# Side-chain edits in a minibinder against a bacterial DUF433 protein

The target, a DUF433 domain-containing protein: MQNLTRITRNPEVMGGKPCIRGMRVTVGTIVGLMASGHSANDILKAYPYLEEADIYEALAYAAWRAEEIEVPLISA

The starting design, a helical minibinder of 78 residues: QSFLEFNLSLMSAAELREFRRDRRAARKSGSKEALLAVYRKATNLAARSPGFLDKVLAFFKAHPRVRAKFARFVRENQ

A model of the two together, with the target as the first chain:
Amino acid sequence: MQNLTRITRNPEVMGGKPCIRGMRVTVGTIVGLMASGHSANDILKAYPYLEEADIYEALAYAAWRAEEIEVPLISA
Amino acid sequence: QSFLEFNLSLMSAAELREFRRDRRAARKSGSKEALLAVYRKATNLAARSPGFLDKVLAFFKAHPRVRAKFARFVRENQ
Repeated sequence: MQNLTRITRNPEVMGGKPCIRGMRVTVGTIVGLMASGHSANDILKAYPYLEEADIYEALAYAAWRAEEIEVPLISA
Repeated sequence: QSFLEFNLSLMSAAELREFRRDRRAARKSGSKEALLAVYRKATNLAARSPGFLDKVLAFFKAHPRVRAKFARFVRENQ
């Protein structure tokens, strides 16, 4: 299983929300930007301290969270 | 179509056959953890697909209701 080493949770950072490498940029922010129609390149321009791999991991983390809810429902 | 189903669609035919076999075995076991692990492996394989980020963007553009539901889910379930 691939390890999501870039996703961090610290109670003192964004209330413990999943963030990128300890920075105050949440997974939800990245997913929201993509859902608003912004490309990965647009995001990296707006957040130059981010890397393409951060976006990959944010999407994978969000998918894992969705799986935790959806998979038990479809298996019932 | 969901984001989960979109991710599964990015797998090769061989990967999809293996996923279906593993899913069947996990369902027989009755273990929710085993079944979740099968889906997580599939999601990881999909994310390694060439052009994944461009494909996600295209998917969100083509499916605005799915896009909105997924973004809301992520915001609410962080």

The site was mostly helical. Binder helices 4 and 5 covered a largely nonpolar patch around target V31, M34, A35, Y56, L59 and A62, while binder helix 3 lay against target W64 and the acidic E67 and E68. All structures and outcomes here reflect a model's prediction of the interface, not an experiment. Each mutant was made from, and compared with, the best design so far.

## T43K

T43K was predicted to bind far more weakly than the start. In helix 3, the threonine had rested against target W64 and hydrogen-bonded to target E67. With lysine, the model could not place the binder reliably, perhaps because a long, charged chain did not fit where a short one had.

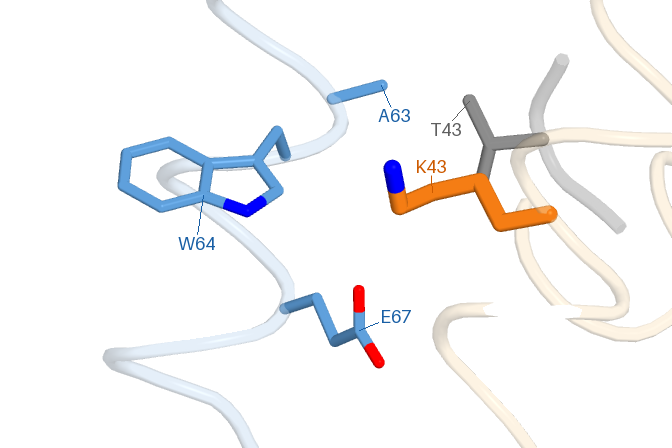
T43K near target A63, W64 and E67, with the old side chain gray, the new one orange and target residues blue. Dashes in these pictures mark polar contacts in a single prediction; some don't hold up in repeat predictions, and the text doesn't count them.

## R40I+L53M

This pair made a poorer predicted binder. Isoleucine gave up the arginine's salt bridge to target E68 and its contact with W64, meeting target L4 and A60 instead. In helix 4, methionine reached target M34 and L59 but left E52, and the binder shifted. The lost charge pair was a plausible cost, though neither edit was tested alone.

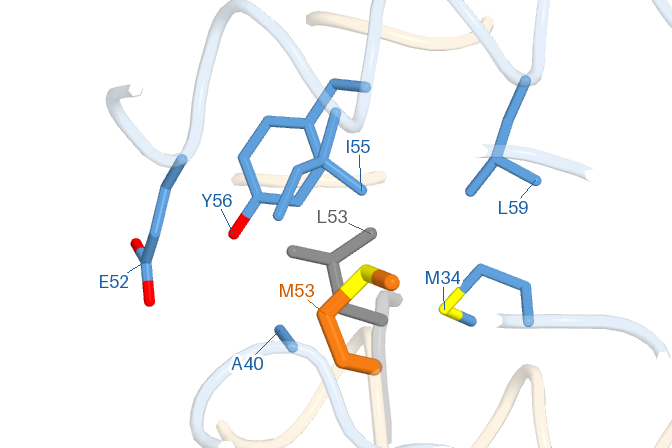
L53M among target M34, A40, E52, I55, Y56 and L59.

## A37M+N77Q

By the model, A37M+N77Q was less likely to bind. Binder position 37 made no lasting target contact with either side chain. In helix 5, the longer glutamine still hydrogen-bonded to target R65 and now leaned on it, but neighboring binder Q78 lost its hydrogen bond to the target G28 backbone, which may have mattered more.

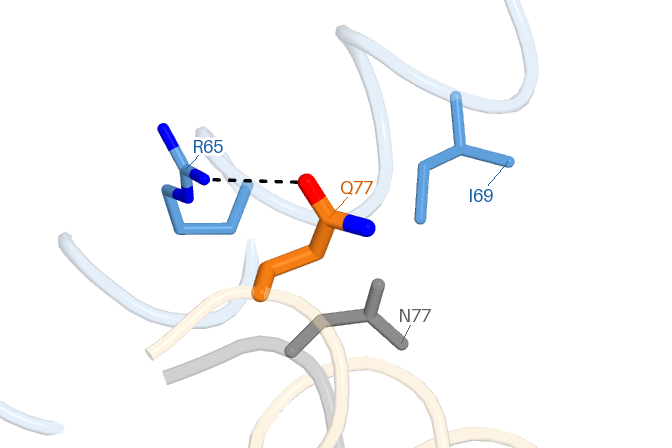
N77Q beside target R65 and I69.

## F60L

F60L was predicted to be harmful. The helix 4 phenylalanine had covered target M34 and A35, whereas leucine reached only M34, and contacts along binder helix 3 also rearranged. Being hydrophobic was apparently not enough without the ring's reach.

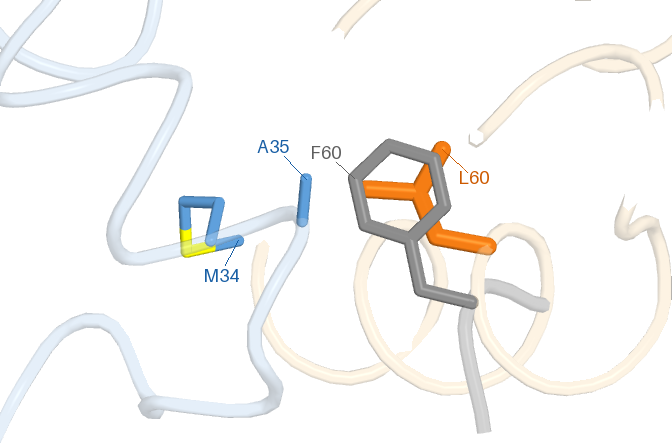
F60L beside target M34 and A35.

## L53Y+F70M

Weaker binding was predicted for L53Y+F70M. Tyrosine kept the leucine's partners, added target L59 and hydrogen-bonded to the target E52 backbone. Methionine, in helix 5, kept target V31 and A62 and added A66. However, the binder moved, and its L36 and Y39 came away from target E67, so local gains may have been paid for elsewhere.

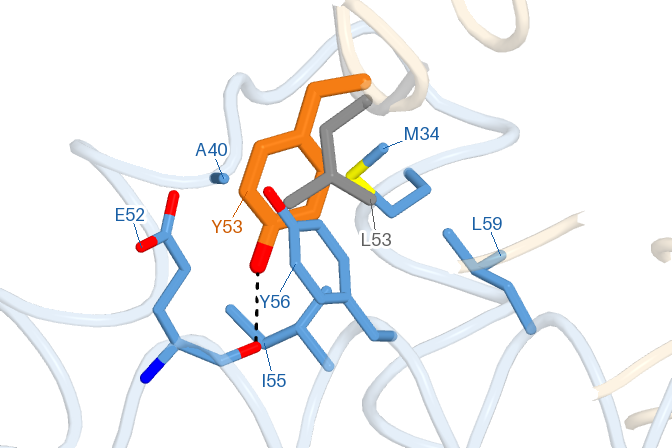
L53Y among target M34, A40, E52, I55, Y56 and L59.

## F3L+V56I

F3L+V56I was a much poorer predicted binder. F3 in binder helix 1 had lain on target A63, and V56 in binder helix 4 on target L59, but the mutant had no dependable placement. Either the loss of a ring or crowding by an extra carbon could have been responsible.

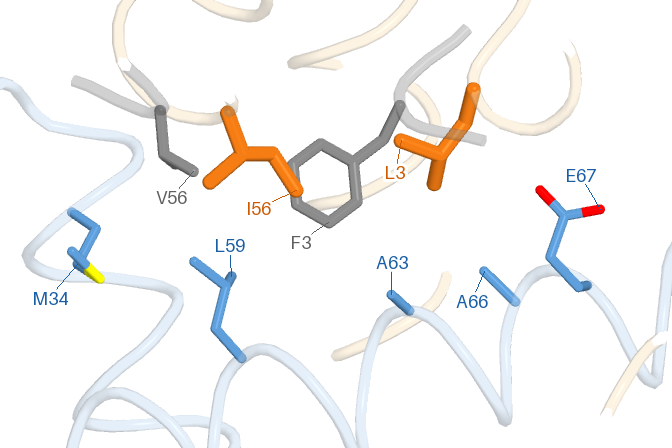
F3L+V56I with target M34, L59, A63, A66 and E67.

## F60Y

F60Y made binding far less likely, by the model, which settled on no convincing complex. The edit added only a hydroxyl to the ring that had faced target M34 and A35. Burying a polar group on that nonpolar surface was probably costly. Together with F60L, this suggested a need for a side chain both large and nonpolar.

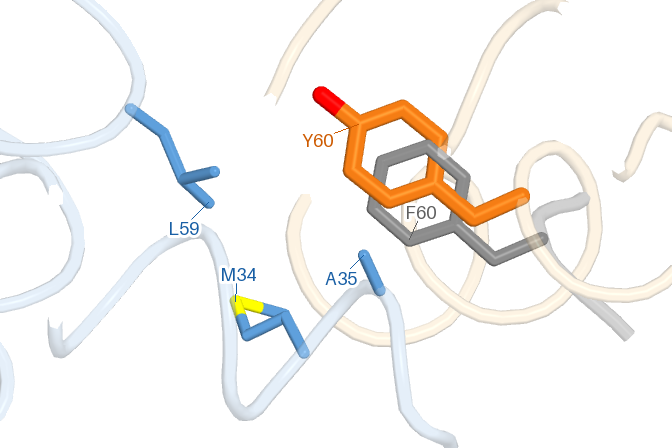
F60Y near target M34, A35 and L59.

## R27T+V74A

R27T+V74A was predicted to bind more tightly. The helix 2 arginine had only grazed target I74, and threonine made no regular contact. In helix 5, alanine sat on target G28 and V31, where valine had met V31 and A62. The binder shifted, bringing its V56 onto target M34 and its F70 onto target L59. The smaller side chain may have let helix 5 settle closer. Both edits were carried forward.

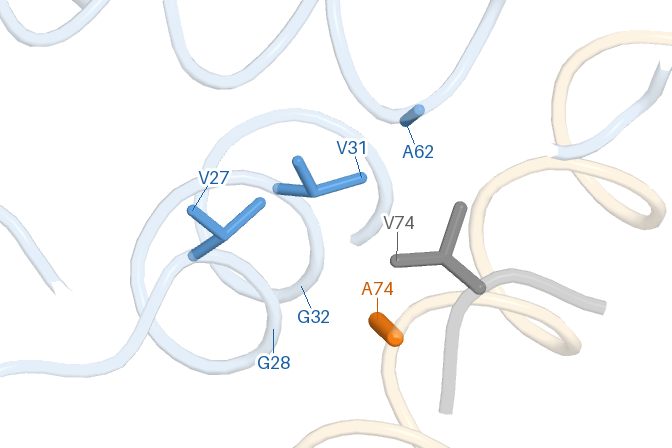
V74A with target V27, G28, V31, G32 and A62.

## S2V+F70W

The model predicted S2V+F70W to be very harmful and could not position the mutant with confidence. Binder S2 had merely brushed target E68, while binder F70 had nestled among target V31, L59, A62 and A63. An oversized tryptophan was therefore the likelier cause, though it was not tested separately.

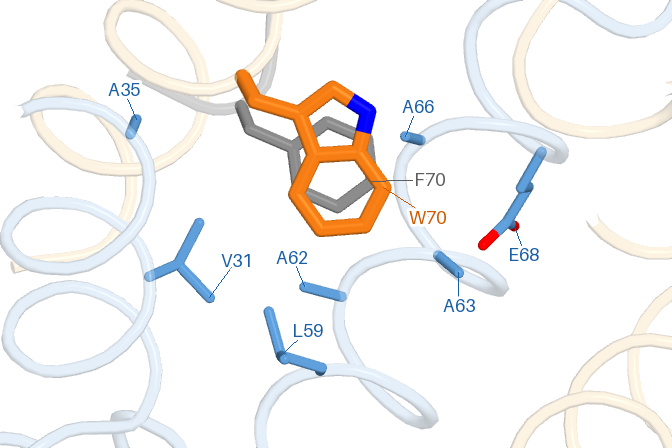
F70W among target V31, A35, L59, A62, A63 and A66.

## R23S

R23S was predicted to be harmless, but no improvement. Neither side chain at this helix 2 position held a contact with the target. A salt bridge appeared between binder K32 and target E68 without changing the outcome, and the edit was not kept.

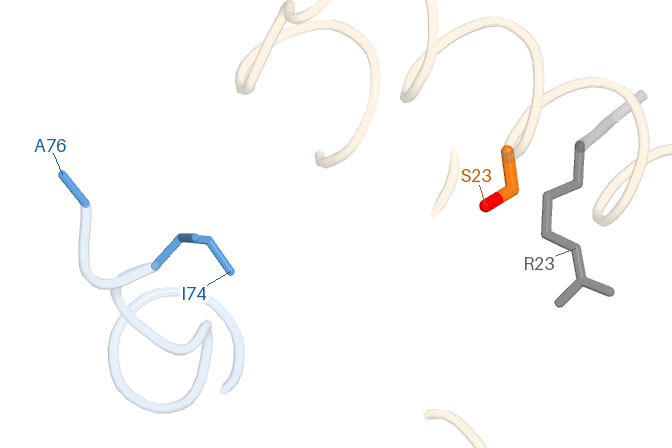
R23S with target I74 and A76.

## T27R+K32Q

T27R+K32Q was a far better predicted binder. The restored arginine now formed a salt bridge with target E68, as did binder R23. In helix 3, glutamine lay against target W64, where lysine had only skimmed target E70, and binder L35 gained target W64 and E68. Pairing the acid while covering the tryptophan plausibly explained the gain, although the edits' shares could not be separated. This became the best design so far.

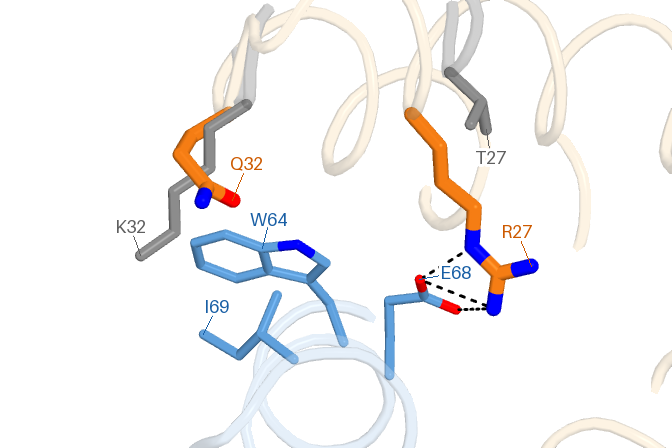
T27R+K32Q near target W64, E68 and I69, with the old binder laid onto the new pose.

## L4R+L57T

Much weaker binding was predicted for L4R+L57T. In helix 1, arginine preserved the backbone hydrogen bond to target E67 and also packed against it. In helix 4, leucine had covered target M34 and the G37, H38 and S39 loop, which the shorter, more polar threonine hardly reached. The binder shifted, and its R23 and R27 lost their salt bridges to target E68, possibly because the anchor at the loop was gone.

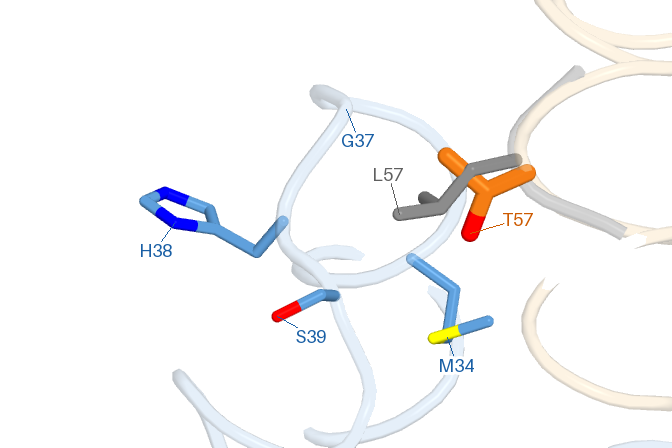
L57T beside target M34, G37, H38 and S39.

## F19I

F19I was predicted to be helpful and was kept. Neither residue at this helix 2 position had a persistent target partner, so direct contacts did not explain the result. Elsewhere, binder Q32 gained a hydrogen bond to target W64 and binder Y39 met target E67, while some contacts of helices 4 and 5 disappeared. Repacking within the binder was one possibility.

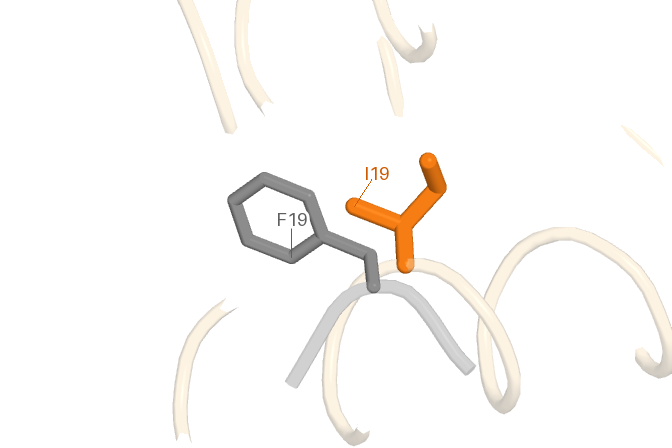
F19I, with no target residue close enough to be drawn.

## L36Y+A74V

This combination was less likely to bind, by the model. In helix 3, tyrosine retained the leucine's contacts with target Y61 and W64 and added a hydrogen bond to target E57. Valine added target G32, but nearby binder F70, F73 and N77 lost their hold on target L59, V31 and T26, respectively. The branched side chain may have propped helix 5 away from the surface.

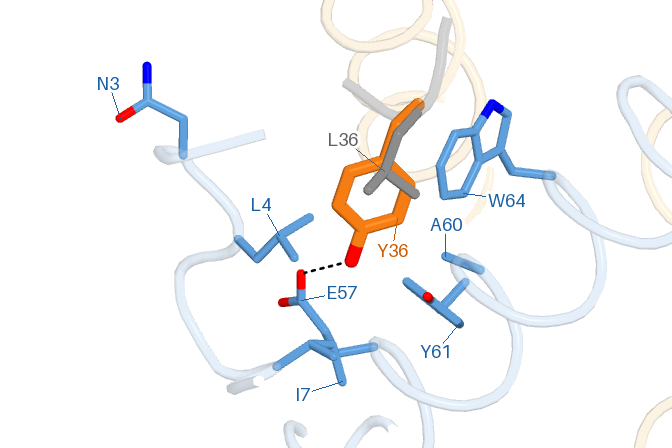
L36Y with nearby target residues, including E57, A60, Y61 and W64.

## F73Y+Q78S

Predicted binding was about unchanged with F73Y+Q78S, and neither edit was retained. In helix 5, tyrosine lost target V31 but stayed on V27, Y61, A62 and R65. The terminal serine no longer touched target G28, yet kept the hydrogen bond to target K17, which ran through the binder's backbone and so needed no particular side chain.

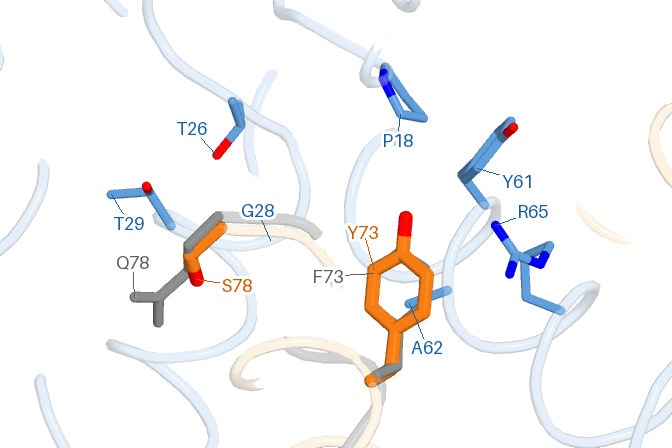
F73Y+Q78S near target P18, T26, G28, T29, Y61, A62 and R65.

## L8E+L36Y

L8E+L36Y was about as good a predicted binder as the best design so far and did not replace it. Binder position 8 stayed out of the interface. Tyrosine again lay on target Y61 and W64, with hydrogen bonds to target T5 and E57 that may simply have replaced bonds to water. Its tolerance here pointed to A74V as the likelier liability in L36Y+A74V.

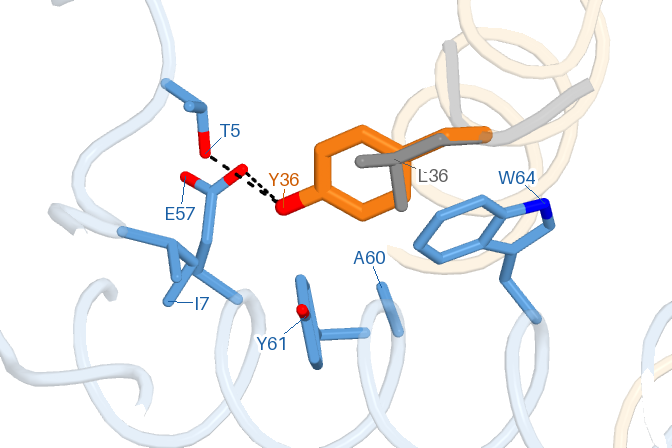
L36Y with target T5, I7, E57, A60, Y61 and W64.

## The final design and what the target favored

The best design overall differed from the start by F19I+K32Q+V74A, with binder position 27 back at arginine, and was predicted to bind far more tightly, with a confidently modelled interface.

Its sequence: QSFLEFNLSLMSAAELREIRRDRRAARKSGSQEALLAVYRKATNLAARSPGFLDKVLAFFKAHPRVRAKFARFARENQ

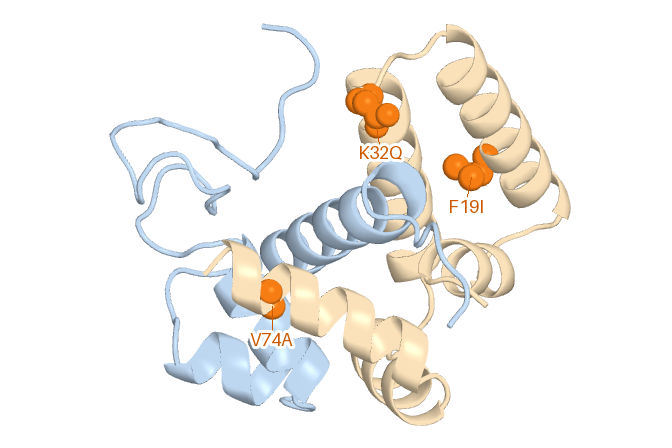
The final complex, with the target pale blue, the binder pale orange and side chains that differ from the start as orange spheres.

The predictions favored a closely fitted nonpolar face: binder F3, L53, V56, L57, F60 and F70 over the surface around target V31, M34, A35, Y56, L59 and A63. The clearest case was F60, where both single edits were predicted to harm binding. In the binder's helix 5, alanine appeared preferable at 74, opposite target G28, while 73 accepted phenylalanine or tyrosine.

Around target W64 and E68, the favored arrangement had binder Q32, L36 and Y39 against the tryptophan and binder R23 and R27 paired with the acid. Isoleucine was preferred to phenylalanine at binder position 19, away from the interface.

The predictions argued against lysine at binder position 43 and against a hydroxyl or a smaller side chain at 60. Less certainly, since those edits came in pairs, they disfavored tryptophan at 70, a short polar residue at 57 and valine at 74. Added hydrogen bonds did not by themselves signal a better predicted binder, and preserving the fit of the nonpolar face appeared to matter more.